The target is the TsaB subunit of the tRNA threonylcarbamoyladenosine complex from Savagea, possibly one domain of it: MIWLGIETSSMPLSIAVMRDEEVLVELNEAMHITHSQRAMSAIDEVCRLAQIQPKEIEAIAVSEGPGSYTGVRIGVTLAKTLAWTLNIPLVGVSSLQVLARNTMYADGIVFSYIDARRGAVYGGAFHIQAGEVISPVLEEQHLSMEQCIQQIQSYSQELKIFTVSASDAFDEVLREAFGERFYPVEKVFSVPRASQVIRLAQEKMSTTSVHTFVPEYLRMTEAETNWLKEQKSNE

The starting binder is a nanobody, numbered sequentially along the chain shown: QVQLQESGGGLVQAGGSLRLSCAASGNTDDIFYMGWYRQAPGKEREFVAGIVGSITKYADSVKGRFTISRDNAKNTVYLQMNSLKPEDTAVYYCAALAFGEEDDYWGQGTQVTVSS

TsaB belongs to the machinery that installs a conserved modification on certain transfer RNAs. The site on it is largely helical, with nonpolar side chains such as M40, L78 and L82 beside polar ones such as S36 and R73. In the starting model, CDR1 of the binder places D30 against S36, F32 against T77, L78 and T81, and Y33 against T81 and W84. CDR2 brings V52 to M40 and L82, I55 to P54, T85 and L86, and K57 to W84 and T85. CDR3 supplies L97, F99 and E101, while framework F47 rests on W84.

Structures and changes in binding alike are computed here; none was measured. Each variant is compared with the template, the best design so far.

## F99G

This variant changes F to G at position 99, in CDR3. In the template, F99 packs against target residues S36, I74 and L78.

Under this substitution, binding to the target is predicted to be essentially unaffected, and the template stands. G99 has no side chain to pack, but its backbone hydrogen-bonds to S36, which may offset the lost nonpolar contact.

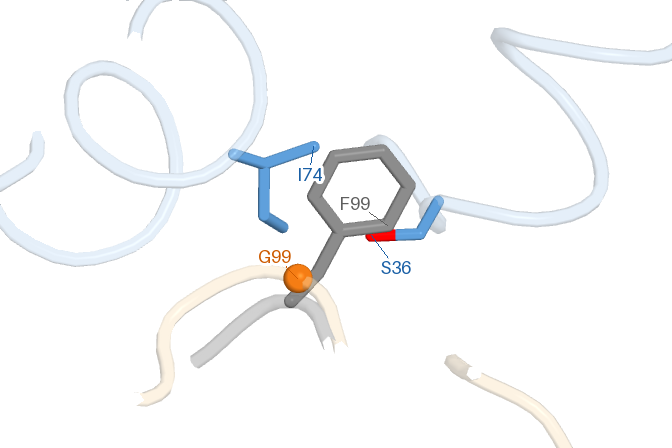
F99G near target residues S36 and I74, with the old side chain gray, the new one orange, the target blue, and the old binder laid onto the new pose. Throughout, dashed lines are the polar contacts of just the one model drawn; some don't hold up in repeat predictions, and the text doesn't count them.

## T56R

T becomes R at position 56, in CDR2. T56 only grazes T85 of the target.

In terms of binding, the substitution is predicted to be neither a gain nor a loss relative to the template, which is kept. R56 also does no more than graze T85. The longer, charged side chain apparently finds no useful partner here.

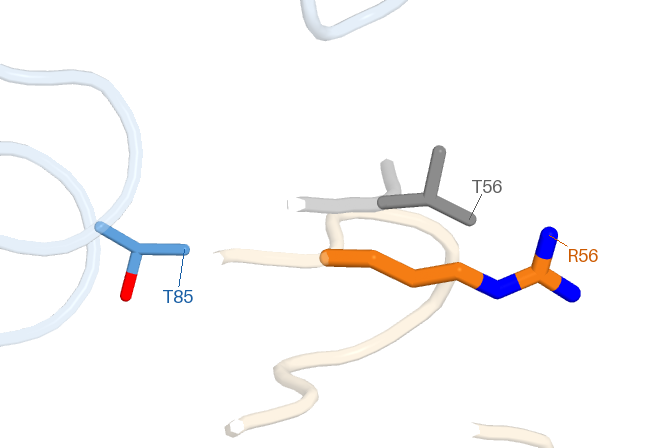
T56R near target residue T85.

## F99S with E102K

Two CDR3 positions change together: F to S at 99 and E to K at 102. F99 packs on S36, I74 and L78, while E102 lies loosely near Y69 and R73.

The predicted summary is a neutral change, and the template stays. The pose shifts. S99 hydrogen-bonds to S36 and keeps contact with I74, while K102 touches R73 only lightly. The new polar contact may compensate for the lost aromatic ring.

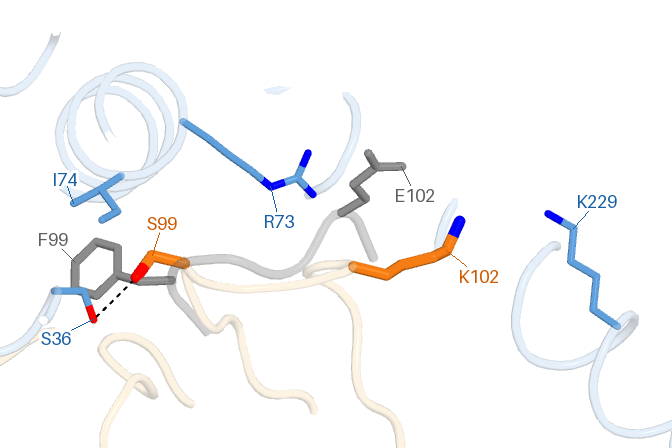
F99S and E102K near target residues S36, R73, I74 and K229, with the old binder laid onto the new pose.

## F32A with F99Y

F becomes A at position 32, in CDR1, and F becomes Y at position 99. F32 packs on T77, L78 and T81; F99 covers S36, I74 and L78.

With both substitutions in place, the binder is predicted to underperform the template by a large margin, so neither is carried forward. The model places neither new side chain reliably, so their contacts cannot be read. Alanine is much smaller than phenylalanine and may leave the space at 32 unfilled, though the pair does not separate the two effects.

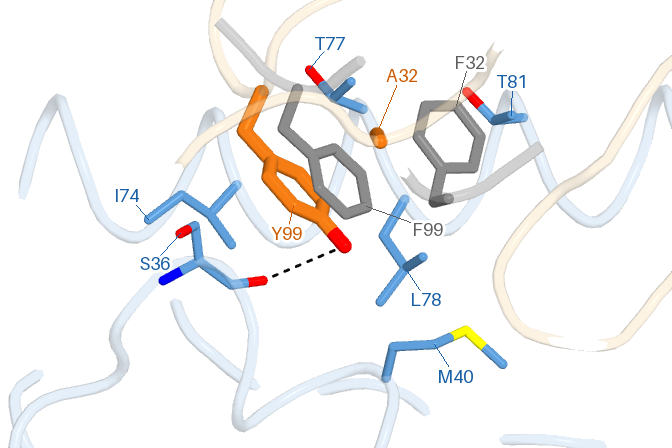
F32A and F99Y near target residues S36, M40, I74, T77, L78 and T81.

## L97P with F99R

In CDR3, L becomes P at position 97 and F becomes R at position 99. L97 packs on L218 of the target, and F99 on S36, I74 and L78.

Under these substitutions, binding to the target is predicted to be worse, and the template is retained. The pose shifts: P97 and R99 make only glancing contact with T77 and R73 respectively, and E101 loses its backbone hydrogen bond to R73. D29 and F32 gain contacts with S36, evidently without making up the difference. R99 brings positive charge near the positively charged R73, a plausible contributor, but L97P may matter as much.

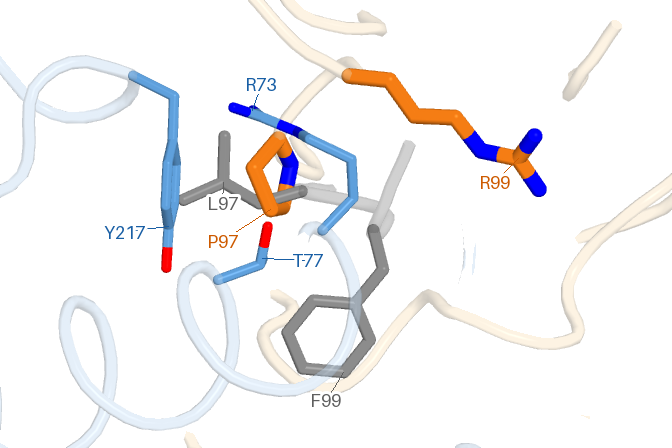
L97P and F99R near target residues R73, T77 and Y217, with the old binder laid onto the new pose.

## E102D with D103F

E becomes D at position 102 and D becomes F at position 103, both in CDR3. E102 lies loosely near Y69 and R73, and D103 only brushes R73.

In terms of binding, the pair is a predicted improvement over the template, and both substitutions are carried forward. D102 has no steady target contact, whereas F103 packs on R73. The pose also shifts, and the backbone of D29 hydrogen-bonds to Q37. A nonpolar side chain at 103 may suit this surface better than a charged one, but the pair does not isolate that effect.

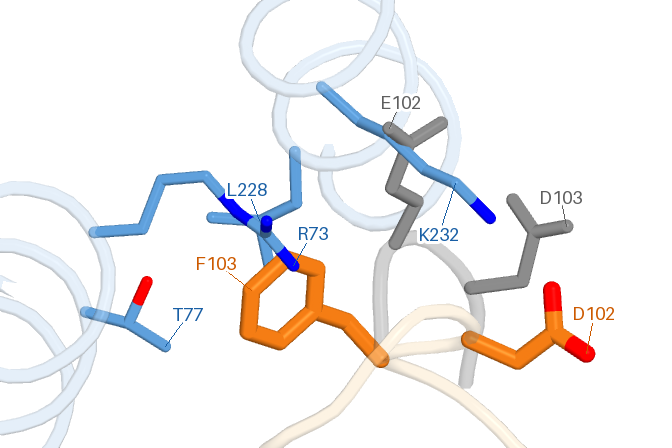
E102D and D103F near target residues R73, T77, L228 and K232, with the old binder laid onto the new pose.

## I55L

I becomes L at position 55, in CDR2. I55 packs on P54, T85 and L86 of the target.

The predicted summary is an improvement, and L55 joins the template. L55 keeps P54 and L86 but exchanges T85 for K55, while neighboring V52 now also packs on T81. Leucine is the same size as isoleucine but branches differently, which may let it fit this nonpolar patch more closely.

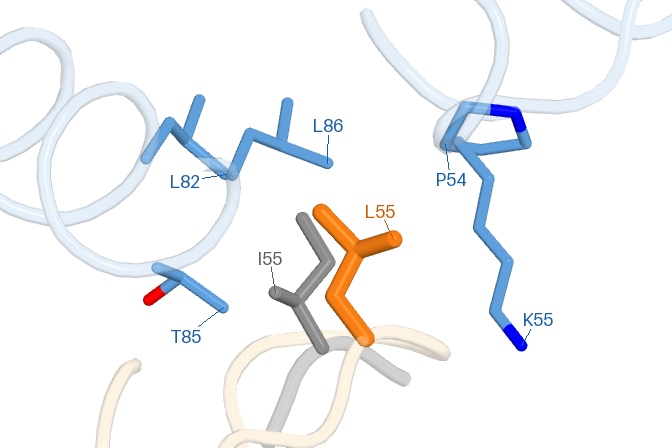
I55L near target residues P54, K55, L82, T85 and L86.

## F103L

F becomes L at position 103, where the phenylalanine packs on R73 of the target.

With this substitution in place, the binder is predicted to match the template, which keeps F103. L103 leaves R73 and lies loosely near R219. Since both side chains are nonpolar, that shared character may matter more than the aromatic ring or its contact with R73.

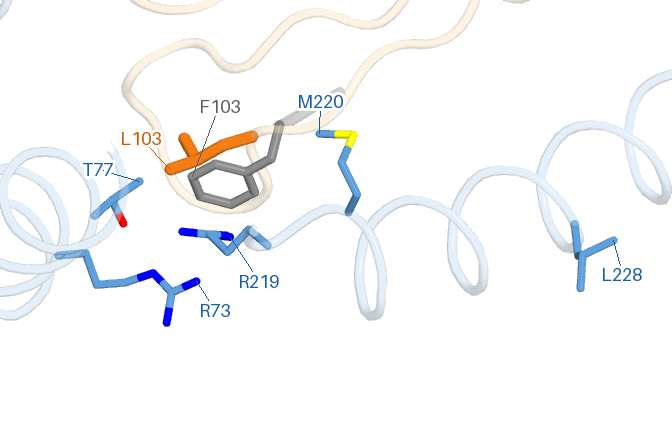
F103L near target residues R73, T77, R219, M220 and L228.

## K57Q

K becomes Q at position 57, in CDR2. The K57 side chain hydrogen-bonds to the backbone of W84 and packs on W84 and T85.

Under this substitution, binding to the target is predicted to be far worse, and K57 is retained. Q57 still packs on W84 and T85 but makes no hydrogen bond to the W84 backbone. L97 gains contact with Y217, while V52 loses T85. Glutamine is shorter than lysine and uncharged, so the missing hydrogen bond is the likeliest explanation.

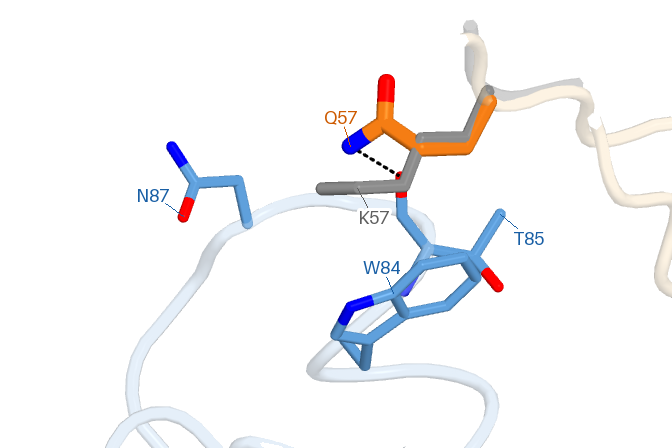
K57Q near target residues W84, T85 and N87.

## Y33W with V52I and D104L

Three loops change at once: Y to W at position 33 in CDR1, V to I at 52 in CDR2, and D to L at 104 in CDR3. Y33 packs on T81, W84 and L218; V52 on M40, T81, L82 and T85; D104 has no steady partner.

In terms of binding, the trio is a predicted improvement over the template, and all three are carried forward. W33 and I52 keep the same target neighbors as before. L104 packs on Y217, as does L97, while F103 leaves R73 as the pose shifts. Each substitution adds nonpolar character, which may suit this site, but the credit cannot be divided among them.

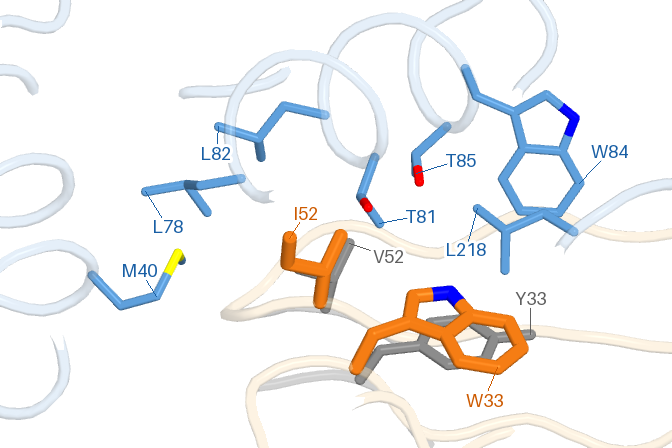
Y33W and V52I near target residues M40, L78, T81, L82, W84, T85 and L218.

## K57T with F99H and G100Q

K becomes T at position 57, F becomes H at 99, and G becomes Q at 100. K57 holds the W84 backbone and packs on W84 and T85; F99 packs on S36, I74 and L78; the backbone of G100 hydrogen-bonds to R73.

The predicted summary is a severe setback, and the template stands. T57 hydrogen-bonds to the backbone of T85 instead of W84. H99 keeps S36 and I74, and Q100 keeps the backbone bond to R73. New contacts elsewhere, including a salt bridge from D102 to K232, do not rescue the variant. Losing lysine's reach to W84 is a likely cause, consistent with K57Q, though three changes came together.

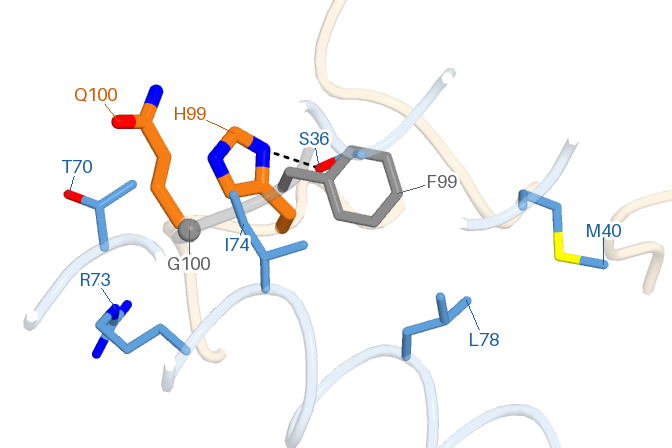
F99H and G100Q near target residues S36, M40, T70, R73, I74 and L78.

## F32L

F becomes L at position 32, where the phenylalanine packs on T77, L78 and T81 of the target.

With this substitution in place, the binder is predicted to match the template, which is unchanged. L32 touches the same three residues, and L97, G100 and L104 pick up additional contacts nearby. A sizable nonpolar side chain seems sufficient here, aromatic or not.

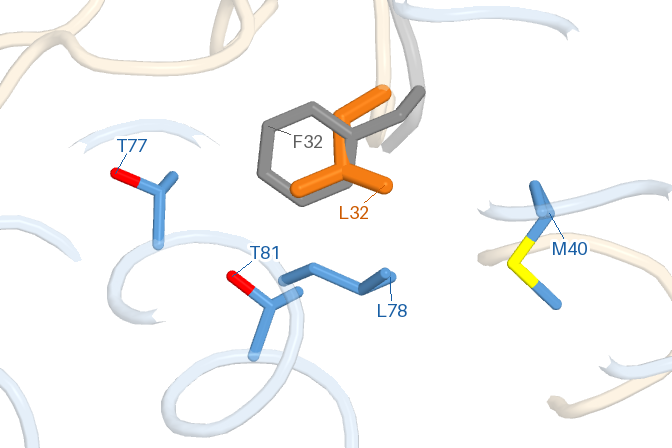
F32L near target residues M40, T77, L78 and T81.

## D30N

D becomes N at position 30, in CDR1. D30 hydrogen-bonds to S36 of the target.

Under this substitution, binding to the target is predicted to be unaffected, and D30 remains in the template. N30 also hydrogen-bonds to S36, suggesting that polarity matters here more than negative charge.

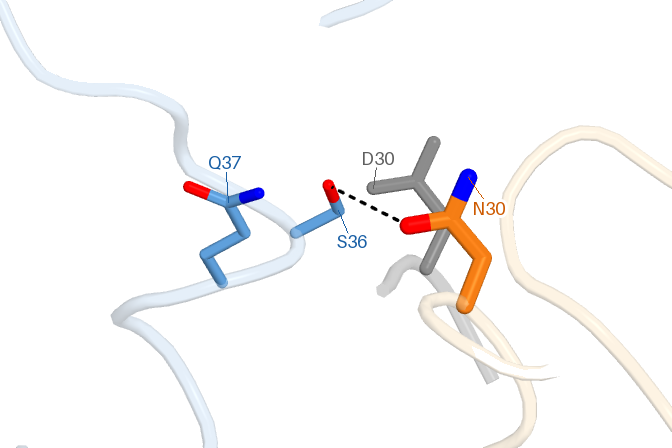
D30N near target residues S36 and Q37.

## A98L with F99I

A becomes L at position 98 and F becomes I at position 99. A98 has no steady target contact, while F99 packs on S36, I74 and L78.

In terms of binding, the pair is predicted to be neither a gain nor a loss relative to the template, which stays. L98 still finds no steady partner, and I99 keeps S36 and I74 but not L78. D102 gains a salt bridge with R73. The retained nonpolar contact at 99 may explain the small effect.

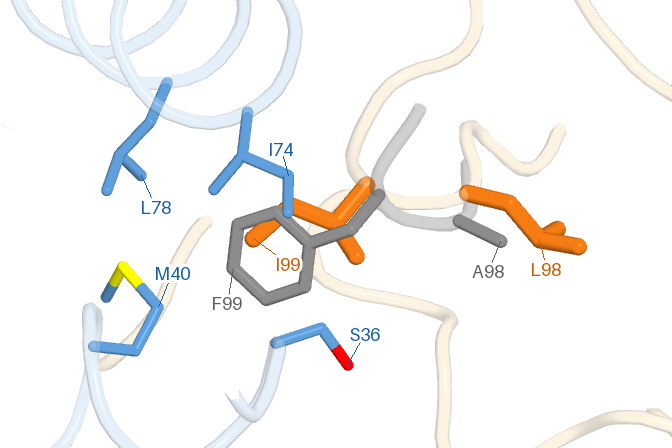
A98L and F99I near target residues S36, M40, I74 and L78.

## D29N with F99M and E101R

D becomes N at position 29, F becomes M at 99, and E becomes R at 101. D29 skims Q37, F99 packs on S36, I74 and L78, and E101 lies loosely near R73 and T77.

The predicted summary is a neutral change, and the template is kept. N29 still skims Q37, and M99 holds all of F99's neighbors. R101 forms a salt bridge with E235, while D102 forms one with R73. E235 is the target's last residue, and chain ends are often mobile, so its salt bridge may count for little.

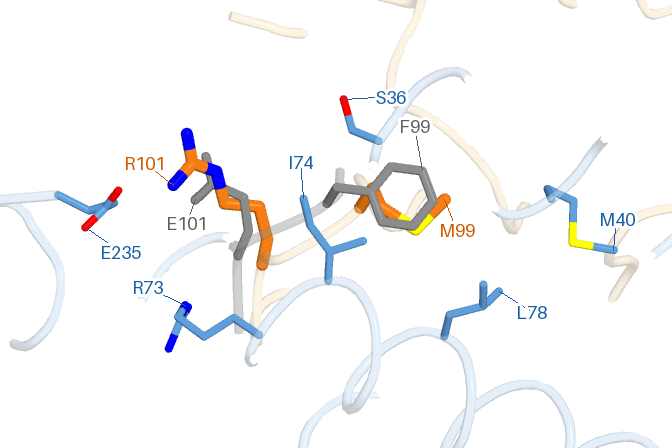
F99M and E101R near target residues S36, M40, R73, I74, L78 and E235.

## L55F

L becomes F at position 55, where the leucine packs on P54, K55 and L86 of the target.

With this substitution in place, the binder is predicted to underperform the template, so L55 stays. F55 reaches more widely, touching M40, I43, P54, I57, L82 and L86, and S54 hydrogen-bonds to D44. Meanwhile, G100 loses its backbone bond to R73. The broader contact does not itself explain the loss; the bulkier ring may disturb the fit elsewhere.

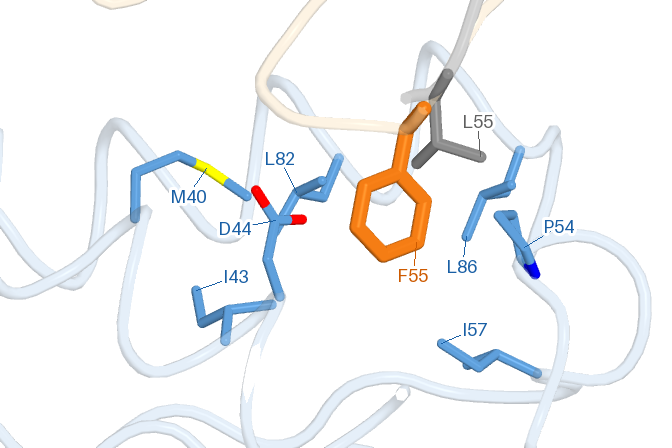
L55F near target residues M40, I43, D44, P54, I57, L82 and L86.

## F99H

F becomes H at position 99, this time alone. F99 packs on S36, I74 and L78.

Under this substitution, binding to the target is predicted to be unaffected, and F99 remains. The H99 side chain hydrogen-bonds to the backbone of S36 and still packs on S36 and I74. G100 gains a backbone bond to T77, while F32 loses its contact there. Histidine's polar contact may balance the reduced nonpolar packing.

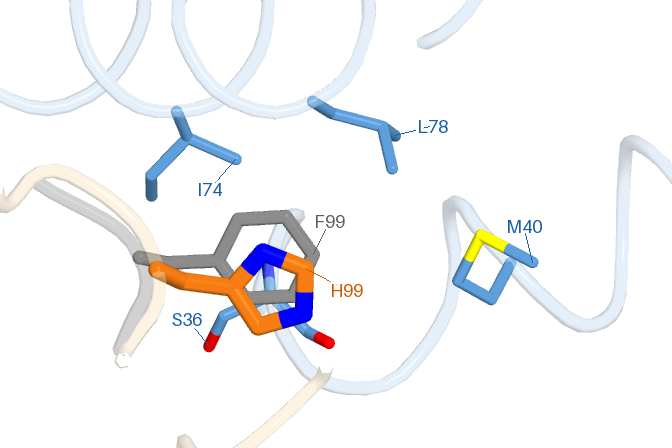
F99H near target residues S36, M40, I74 and L78.

## What this target wants from a binder

The best design overall is the template carrying Y33W, V52I, I55L, E102D, D103F and D104L, predicted to bind far better than the starting nanobody: QVQLQESGGGLVQAGGSLRLSCAASGNTDDIFWMGWYRQAPGKEREFVAGIIGSLTKYADSVKGRFTISRDNAKNTVYLQMNSLKPEDTAVYYCAALAFGEDFLYWGQGTQVTVSS

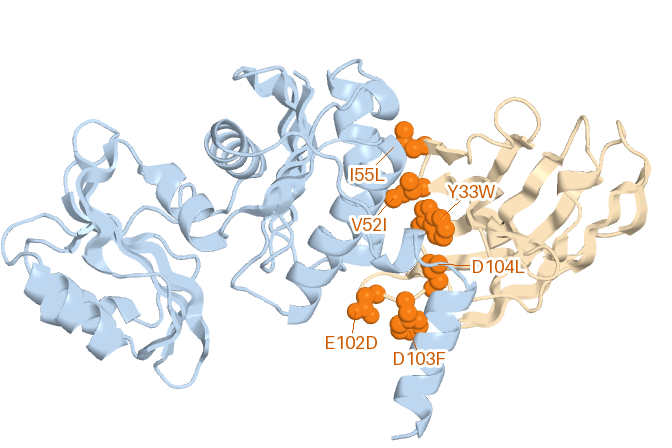
The whole final complex, with the target pale blue, the binder pale orange, and the side chains that differ from the start shown as orange spheres.

The predictions favor a nonpolar surface anchored by a few polar contacts. Position 57 is the clearest requirement: keep lysine, whose side chain reaches the W84 backbone, and avoid glutamine. Threonine also appears unsuitable, though it was tested only in company. Position 55 favors leucine over both isoleucine and the bulkier phenylalanine.

Position 32 accepts phenylalanine or leucine against T77, L78 and T81; alanine is a risk, though its poor result came paired with F99Y. Position 30 needs a polar side chain that can hydrogen-bond to S36, and either aspartate or asparagine serves.

Tryptophan at 33, isoleucine at 52 and leucine at 104 are favored as a set, not proven individually. At 103, phenylalanine and leucine perform alike, and the gain on replacing aspartate there came together with E102D. Position 99 is permissive: glycine and histidine each match phenylalanine when tried alone. Arginine there and proline at 97 are best avoided together, since their separate effects remain unknown.